Client: The site on this phage gp6-like head-tail connector protein mixes helical leucines and valines with charged and polar side chains. How does a nanobody cover the greasy parts without stranding the polar ones?

Target: MMKEEVILELLKLQLGISTSIRDKILKSKIKSSISELKNVQGLKLNPERSDHVDFVVDYAAYRYKSGDVENMPRHLQWRLHNLIMGGAQ

Starting nanobody, numbered sequentially: QVQLQESGGGLVQAGGSLRLSCAASGRTSSIKGMAWFRQTPGKEREFVAAIRWGDGTTLYADSVKGRLTISRGNAKNTVSLQMNVLKPDDTAVYYCAALVEPGGRSSYYWGQGTQVTVSS

The two are predicted to dock like this:
């Protein structure tokens, strides 16, 4: 569904990670982020929507940097709300 | 609103070289990095190489290390992929991608691709 291998490399580019040493933990953050968005937040993720892919990468990056703190920051909460409601046009 | 245009693809014999280029246009001031991906029919798109603008960090797929080199091009907001010792397995459409981060929000833009064909 979501193309996790592409998302991984976009995430690494965003984070400035140049090695594969962190791939396992990064994949774990990607998978858990996708699962939360689908199953807890109710976002119908579409792999062909660039704003969905962009959000998954930004959220996984946040979770990686924050060490799995569960409090989503307000700007991500607002983006997520807009994506669920059909999005900013 | 960034448009990407790849160039430099073509037909080359195994062992040969090609240099791909990608130029970004539009609202390019917030580009943070650029990357190359490739895709063959029936397979998923595969990462090749990336470079970040800020710190110059490069990242390569294991399958291309030592043969392909990503670098910033001579013109602003361009990236090049020098491809040496090409193998038939390198045959693919090569796509350029750009990371754009205005105000801390990441967006990824993609080019239309350029065909590379390596004959045995």
């Amino acid at each position: 569904m979501m193309k996790e291998e592409v998302i991984l490399e976009l995430l690494k580019l965003q984070l400035g990670i140049s090695t594969s040493i962190r791939d396992k933990i990064l994949k774990s953050k990607i998978k858990s982020s996708i699962s939360e968005l689908k199953n807890v937040q109710g976002l119908k993720l579409n792999p062909e929507r660039s704003d969905h892919v962009d959000f998954v990468v930004d959220y996984a990056a946040y979770r990686y940097k924050s060490g799995d703190v569960e409090n989503m920051p307000r700007h991500l909460q607002w983006r997520l709300h807009n994506l669920i409601m059909g999005g900013a046009q | 609103q960034v448009q990407l245009q790849e160039s430099g693809g073509g037909l080359v014999q195994a062992g040969g070289s090609l240099r791909l280029s990608c130029a970004a246009s539009g609202r390019t001031s917030s580009i943070k990095g650029m990357a190359w991906f490739r895709q063959t029919p029936g397979k998923e798109r595969e990462f090749v190489a990336a470079i970040r603008w800020g710190d110059g960090t490069t990242l390569y797929a294991d399958s291309v290390k030592g043969r392909l080199t990503i670098s910033r091009g001579n013109a602003k907001n361009t990236v090049s992929l020098q491809m040496n010792v090409l193998k038939p397995d390198d045959t693919a459409v090569y796509y350029c991608a750009a990371l754009v981060e205005p105000g801390g929000r990441s967006s990824y833009y993609w080019g239309q691709g350029t065909q590379v064909t390596v004959s045995s």

Consultant: It needs close packing plus hydrogen-bond partners for whatever it buries. Every structure and binding effect here is computed; none is measured. Each candidate is compared with the baseline, the best design so far.

Client: With R to Q at position 105 and S to Y at 106, is predicted binding worse?

Consultant: Yes, much worse, with no reliable pose. In CDR3, R105 lies against the target's like-charged R79, and S106 hydrogen-bonds to its Q14 and D58. Losing serine's bonds may outweigh any relief from repulsion.

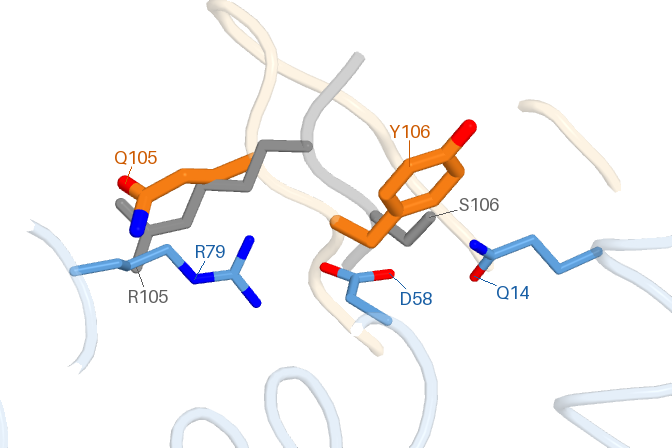
Mutations at 105 and 106 near target Q14, D58 and R79, with old side chains gray, new ones orange and target residues blue. Here and below, any dashes link polar atoms that lie close in one sampled model; the discussion ignores those that don't recur across predictions.

Client: Judge E to D at position 101: does modelled binding drop?

Consultant: Yes, steeply, and the placement becomes uncertain. This CDR3 glutamate only grazes target Q14, so contacts don't explain it.

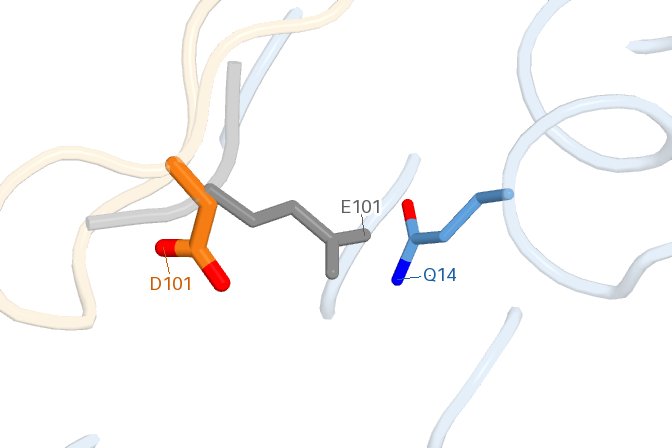
E to D at 101, overlaid on the baseline pose near target Q14.

Client: Are G to R at position 33 and R to K at 105 expected to increase affinity?

Consultant: No, a large decrease is expected, without a dependable pose. G33 in CDR1 brushes target L13 and may lack room for arginine, while lysine keeps a positive charge near target R79. Either could be responsible.

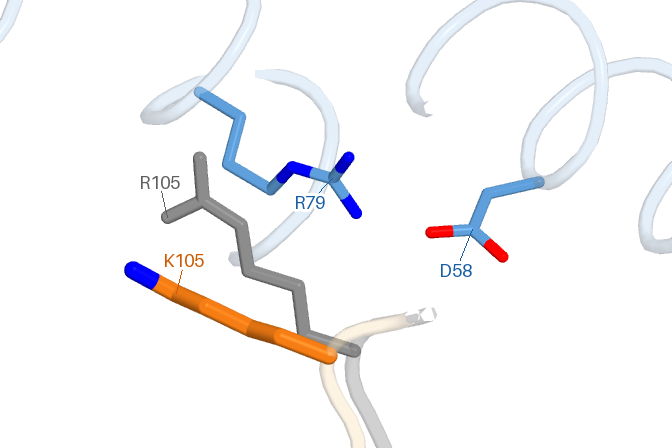
R to K at 105, overlaid on the baseline pose near target D58 and R79.

Client: Do R to W at position 105 and Y to D at 108 reduce predicted binding?

Consultant: Yes, greatly, leaving no trustworthy pose. Y108 in CDR3 rests on target L10 and V57 and hydrogen-bonds to Q14 and the L10 backbone. Aspartate probably suits that greasy patch poorly, though tryptophan may contribute.

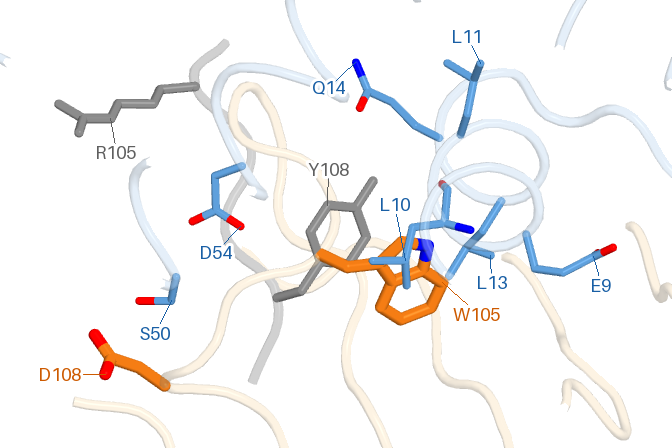
Mutations at 105 and 108, overlaid on the baseline pose near target L10, Q14 and D54.

Client: Is L to I at position 99 predicted to bind worse?

Consultant: Yes, far worse, with no settled pose. This CDR3 leucine fits against target L13 and Q14. Isoleucine is similarly greasy but branches nearer the backbone, so shape seems to matter.

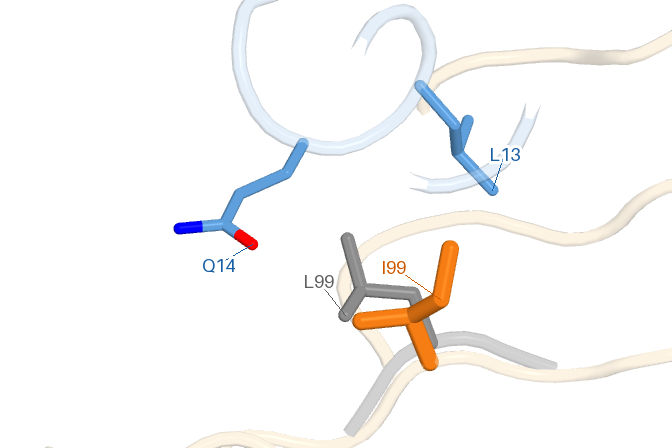
L to I at 99, overlaid on the baseline pose near target L13 and Q14.

Client: Judge Y to N at position 108: does computed binding fall?

Consultant: Yes, sharply, and no convincing pose emerges. Asparagine can hydrogen-bond but probably cannot replace the ring covering target L10 and V57.

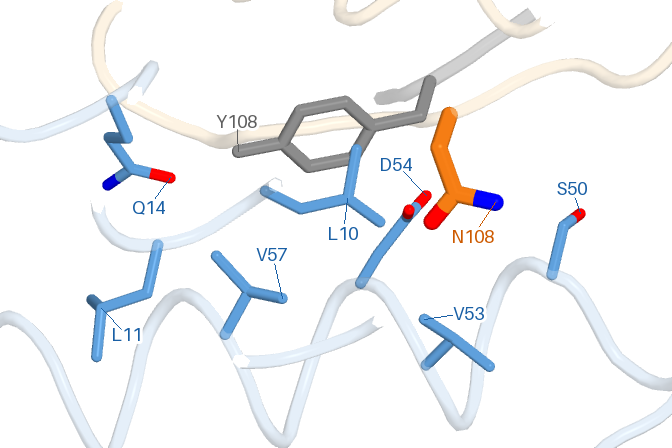
Y to N at 108 near target L10, Q14 and V57.

Client: Should we expect higher affinity from G to E at position 33 and T to W at 57?

Consultant: No, much lower, with the pose unresolved. The binder's T57, in CDR2, meets the target's loop at S18. Tryptophan could crowd it, or glutamate could sit badly beside target L13.

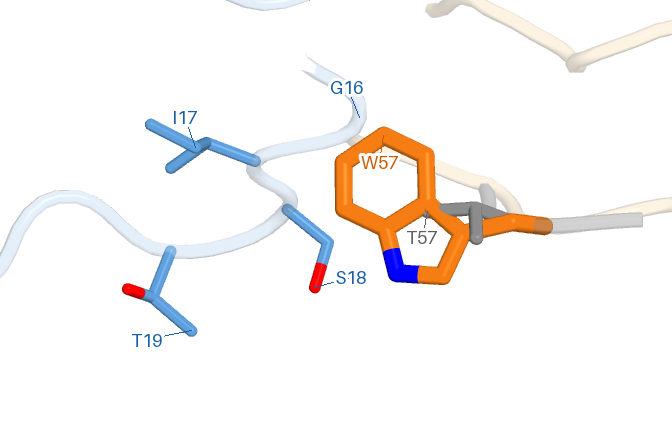
T to W at 57, overlaid on the baseline pose near target G16 through T19.

Client: Do R to K at position 52 and S to P at 106 weaken modelled binding?

Consultant: Yes, severely, and the pose is unreliable. R52 in CDR2 hydrogen-bonds to the backbone of target L13 and Q14 and touches G16. Lysine lacks its forked donor group, and proline lacks serine's hydroxyl and backbone NH. Either loss might matter.

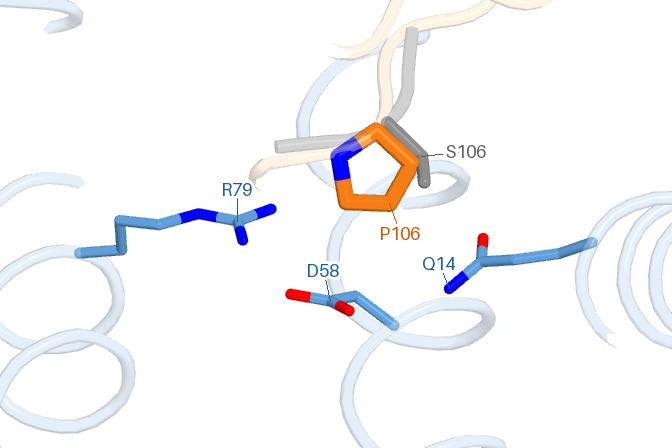
S to P at 106 near target Q14, D58 and R79.

Client: With E to H at position 101 and Y to D at 108, is predicted binding poorer?

Consultant: Yes, far poorer, without a clear placement. Losing the ring over target L10 and V57 is again a plausible cause; histidine's effect near target Q14 cannot be separated.

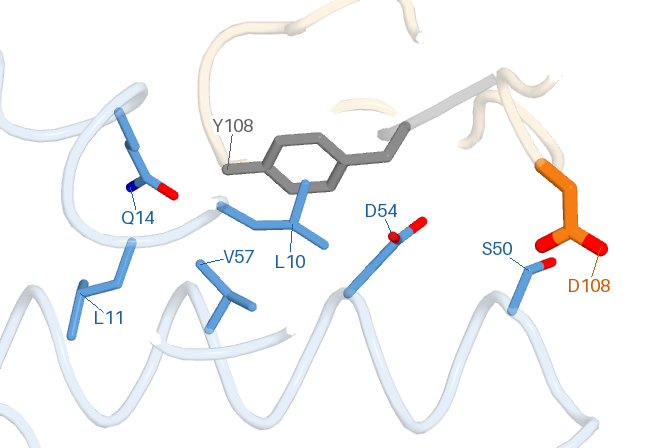
Y to D at 108, overlaid on the baseline pose near target L10, D54 and V57.

Client: Judge T to V at position 58 with E to Q at 101: does modelled binding drop?

Consultant: No, it climbs, making this the baseline. Before and after, the binder's CDR2 position 58 only skims target S18, and 101 skims Q14. The binder's Y108 even loses its hydrogen bond to Q14. Contacts don't explain the gain, and neither mutation can be credited alone.

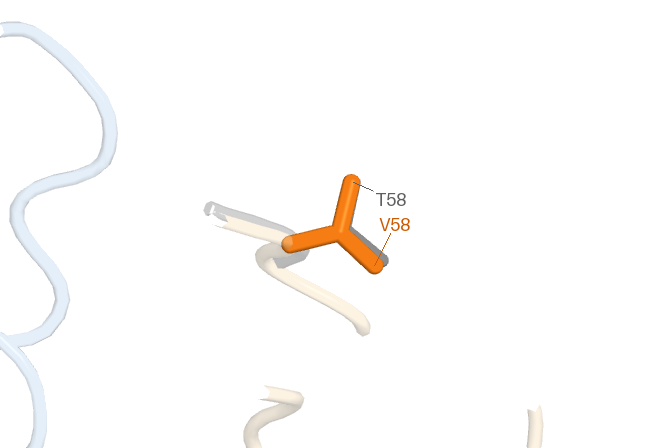
T to V at 58, with no target residue close enough to draw.

Client: Is G to L at position 104 expected to increase affinity?

Consultant: Yes, an increase is expected, and the leucine carries forward. This CDR3 glycine has no lasting target contact, whereas leucine reaches target H75. Added packing may help, as might a less flexible loop.

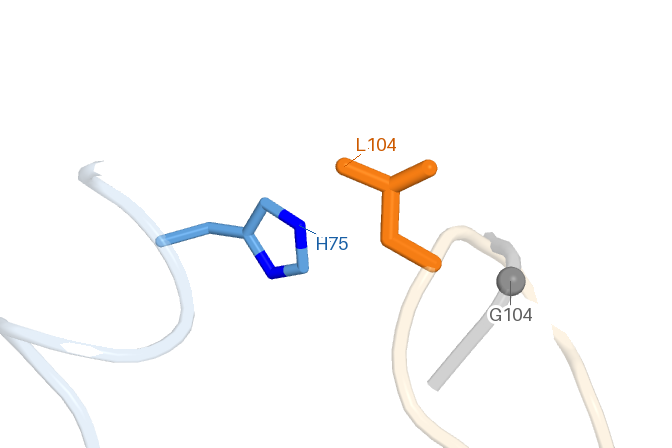
G to L at 104 near target H75.

Client: Do L to Q at position 99 and S to N at 107 reduce predicted binding?

Consultant: Yes, substantially. Glutamine keeps contact with target Q14 but loses L13, and the binder's Y108 loses its bond to the target's L10 backbone. CDR3 position 107 goes from grazing target D54 to hydrogen-bonding with it, while the binder's A50 and L59 gain contact with target L13 and I17, respectively. Those gains apparently cannot compensate; losing leucine is my main suspect.

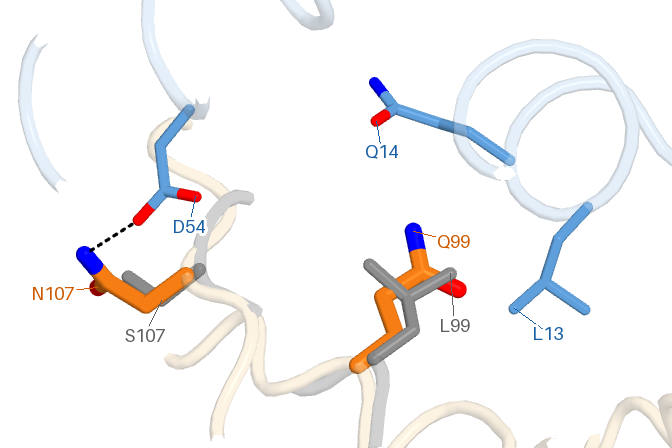
Mutations at 99 and 107 near target L13, Q14 and D54.

Client: Is L to V at position 104 predicted to bind worse?

Consultant: No, about equally, so leucine stays. Valine gives up target H75 and just brushes target D58. The H75 contact therefore looks dispensable, and replacing flexible glycine may be what counts.

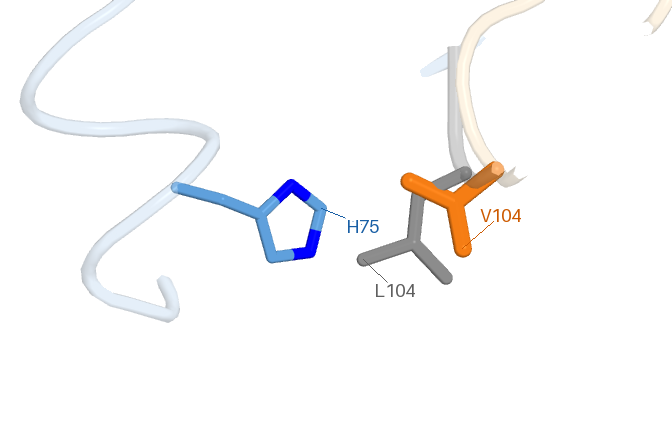
L to V at 104 near target H75.

Client: Judge T to Q at position 57 with L to Y at 59: does computed binding fall?

Consultant: Yes, heavily, with no credible pose. Both CDR2 residues lean on target S18, and L59 also on target K12. The larger replacements may not fit there.

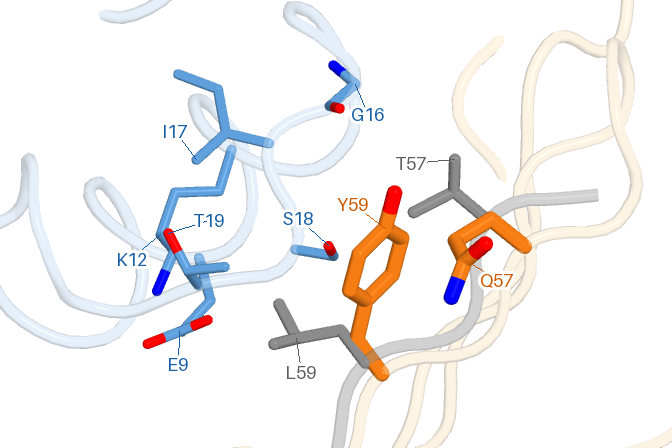
Mutations at 57 and 59, overlaid on the baseline pose near target K12 and S18.

Client: Are R to W at position 105 and S to K at 106 expected to raise affinity?

Consultant: No, a large fall is expected, and the pose is uncertain. Lysine might seem to suit target D58, but may be too long for serine's place. Tryptophan beside target R79 could also be responsible.

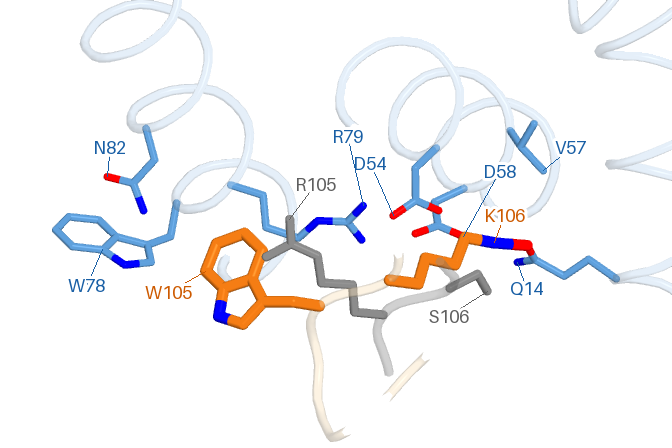
Mutations at 105 and 106 near target Q14, D58 and R79.

Client: Does S to Y at position 106 alone reduce modelled binding?

Consultant: Yes, greatly. Tyrosine keeps the backbone bond to target D58 but trades serine's side-chain bonds to Q14 and D58 for packing, and the binder's L104 leaves target H75. A small hydrogen-bonding residue seems to fit better.

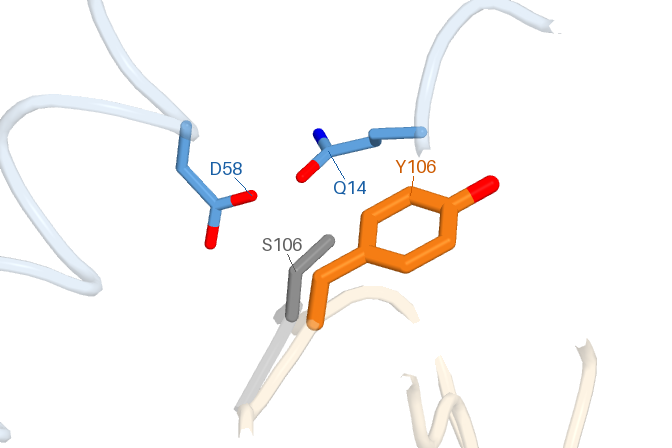
S to Y at 106 near target Q14 and D58.

Client: With S to T at position 107 and Y to F at 108, is predicted binding worse?

Consultant: No, better, and both carry forward. Threonine, like serine, hardly meets target D54. Phenylalanine retains the packing on target L10 and V57 and a backbone bond to D54. The hydroxyl's bond to the L10 backbone goes, as does the bond from the binder's S106 to target Q14. Both appear dispensable, though which mutation helps is unresolved.

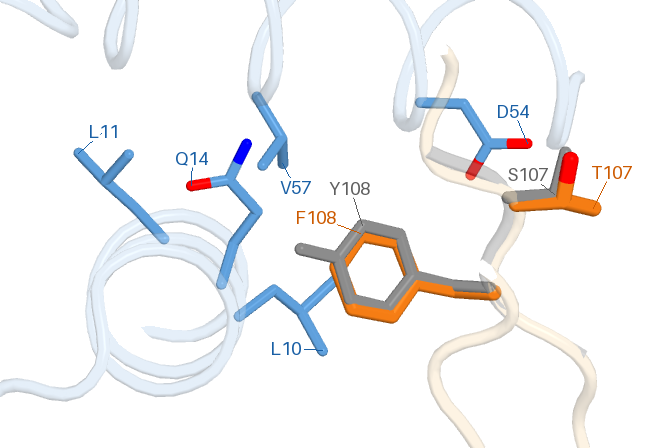
Mutations at 107 and 108 near target L10, D54 and V57.

Client: Which design comes out best overall?

Consultant: That candidate, carrying V58, Q101, L104, T107 and F108. It has a confidently modelled interface and is predicted to bind far better than the start.

Final nanobody: QVQLQESGGGLVQAGGSLRLSCAASGRTSSIKGMAWFRQTPGKEREFVAAIRWGDGTVLYADSVKGRLTISRGNAKNTVSLQMNVLKPDDTAVYYCAALVQPGLRSTFYWGQGTQVTVSS

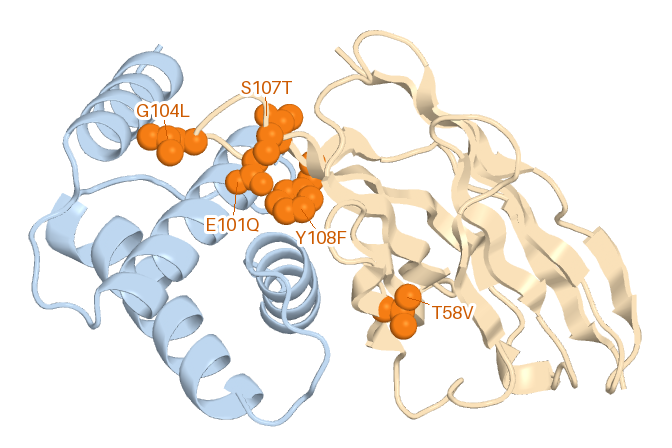
The final complex, with the target pale blue, the binder pale orange and side chains differing from the start as orange spheres.

Client: What does this target want from a binder?

Consultant: The predictions favor an aromatic ring at binder position 108 over target L10 and V57, leucine at 99 against target L13 and Q14, and serine at 106 bonding to target D58. At 104, leucine beats glycine, and valine does about as well.

The binder's framework residues F37, F47 and W110 cover the target's V6, E9 and L10 patch, and its R52, T57 and L59 hold the stretch from target K12 to S18, although none of these is tested alone. Nor is the binder's R105, so its like-charged neighbor is no sure reason to replace it.

The predictions argue against small polar residues at 108, bulk at 106 and, less firmly, larger residues at 33, 57 and 59. Even conservative mutations need caution: isoleucine at 99 and aspartate at 101 each bring a large predicted loss.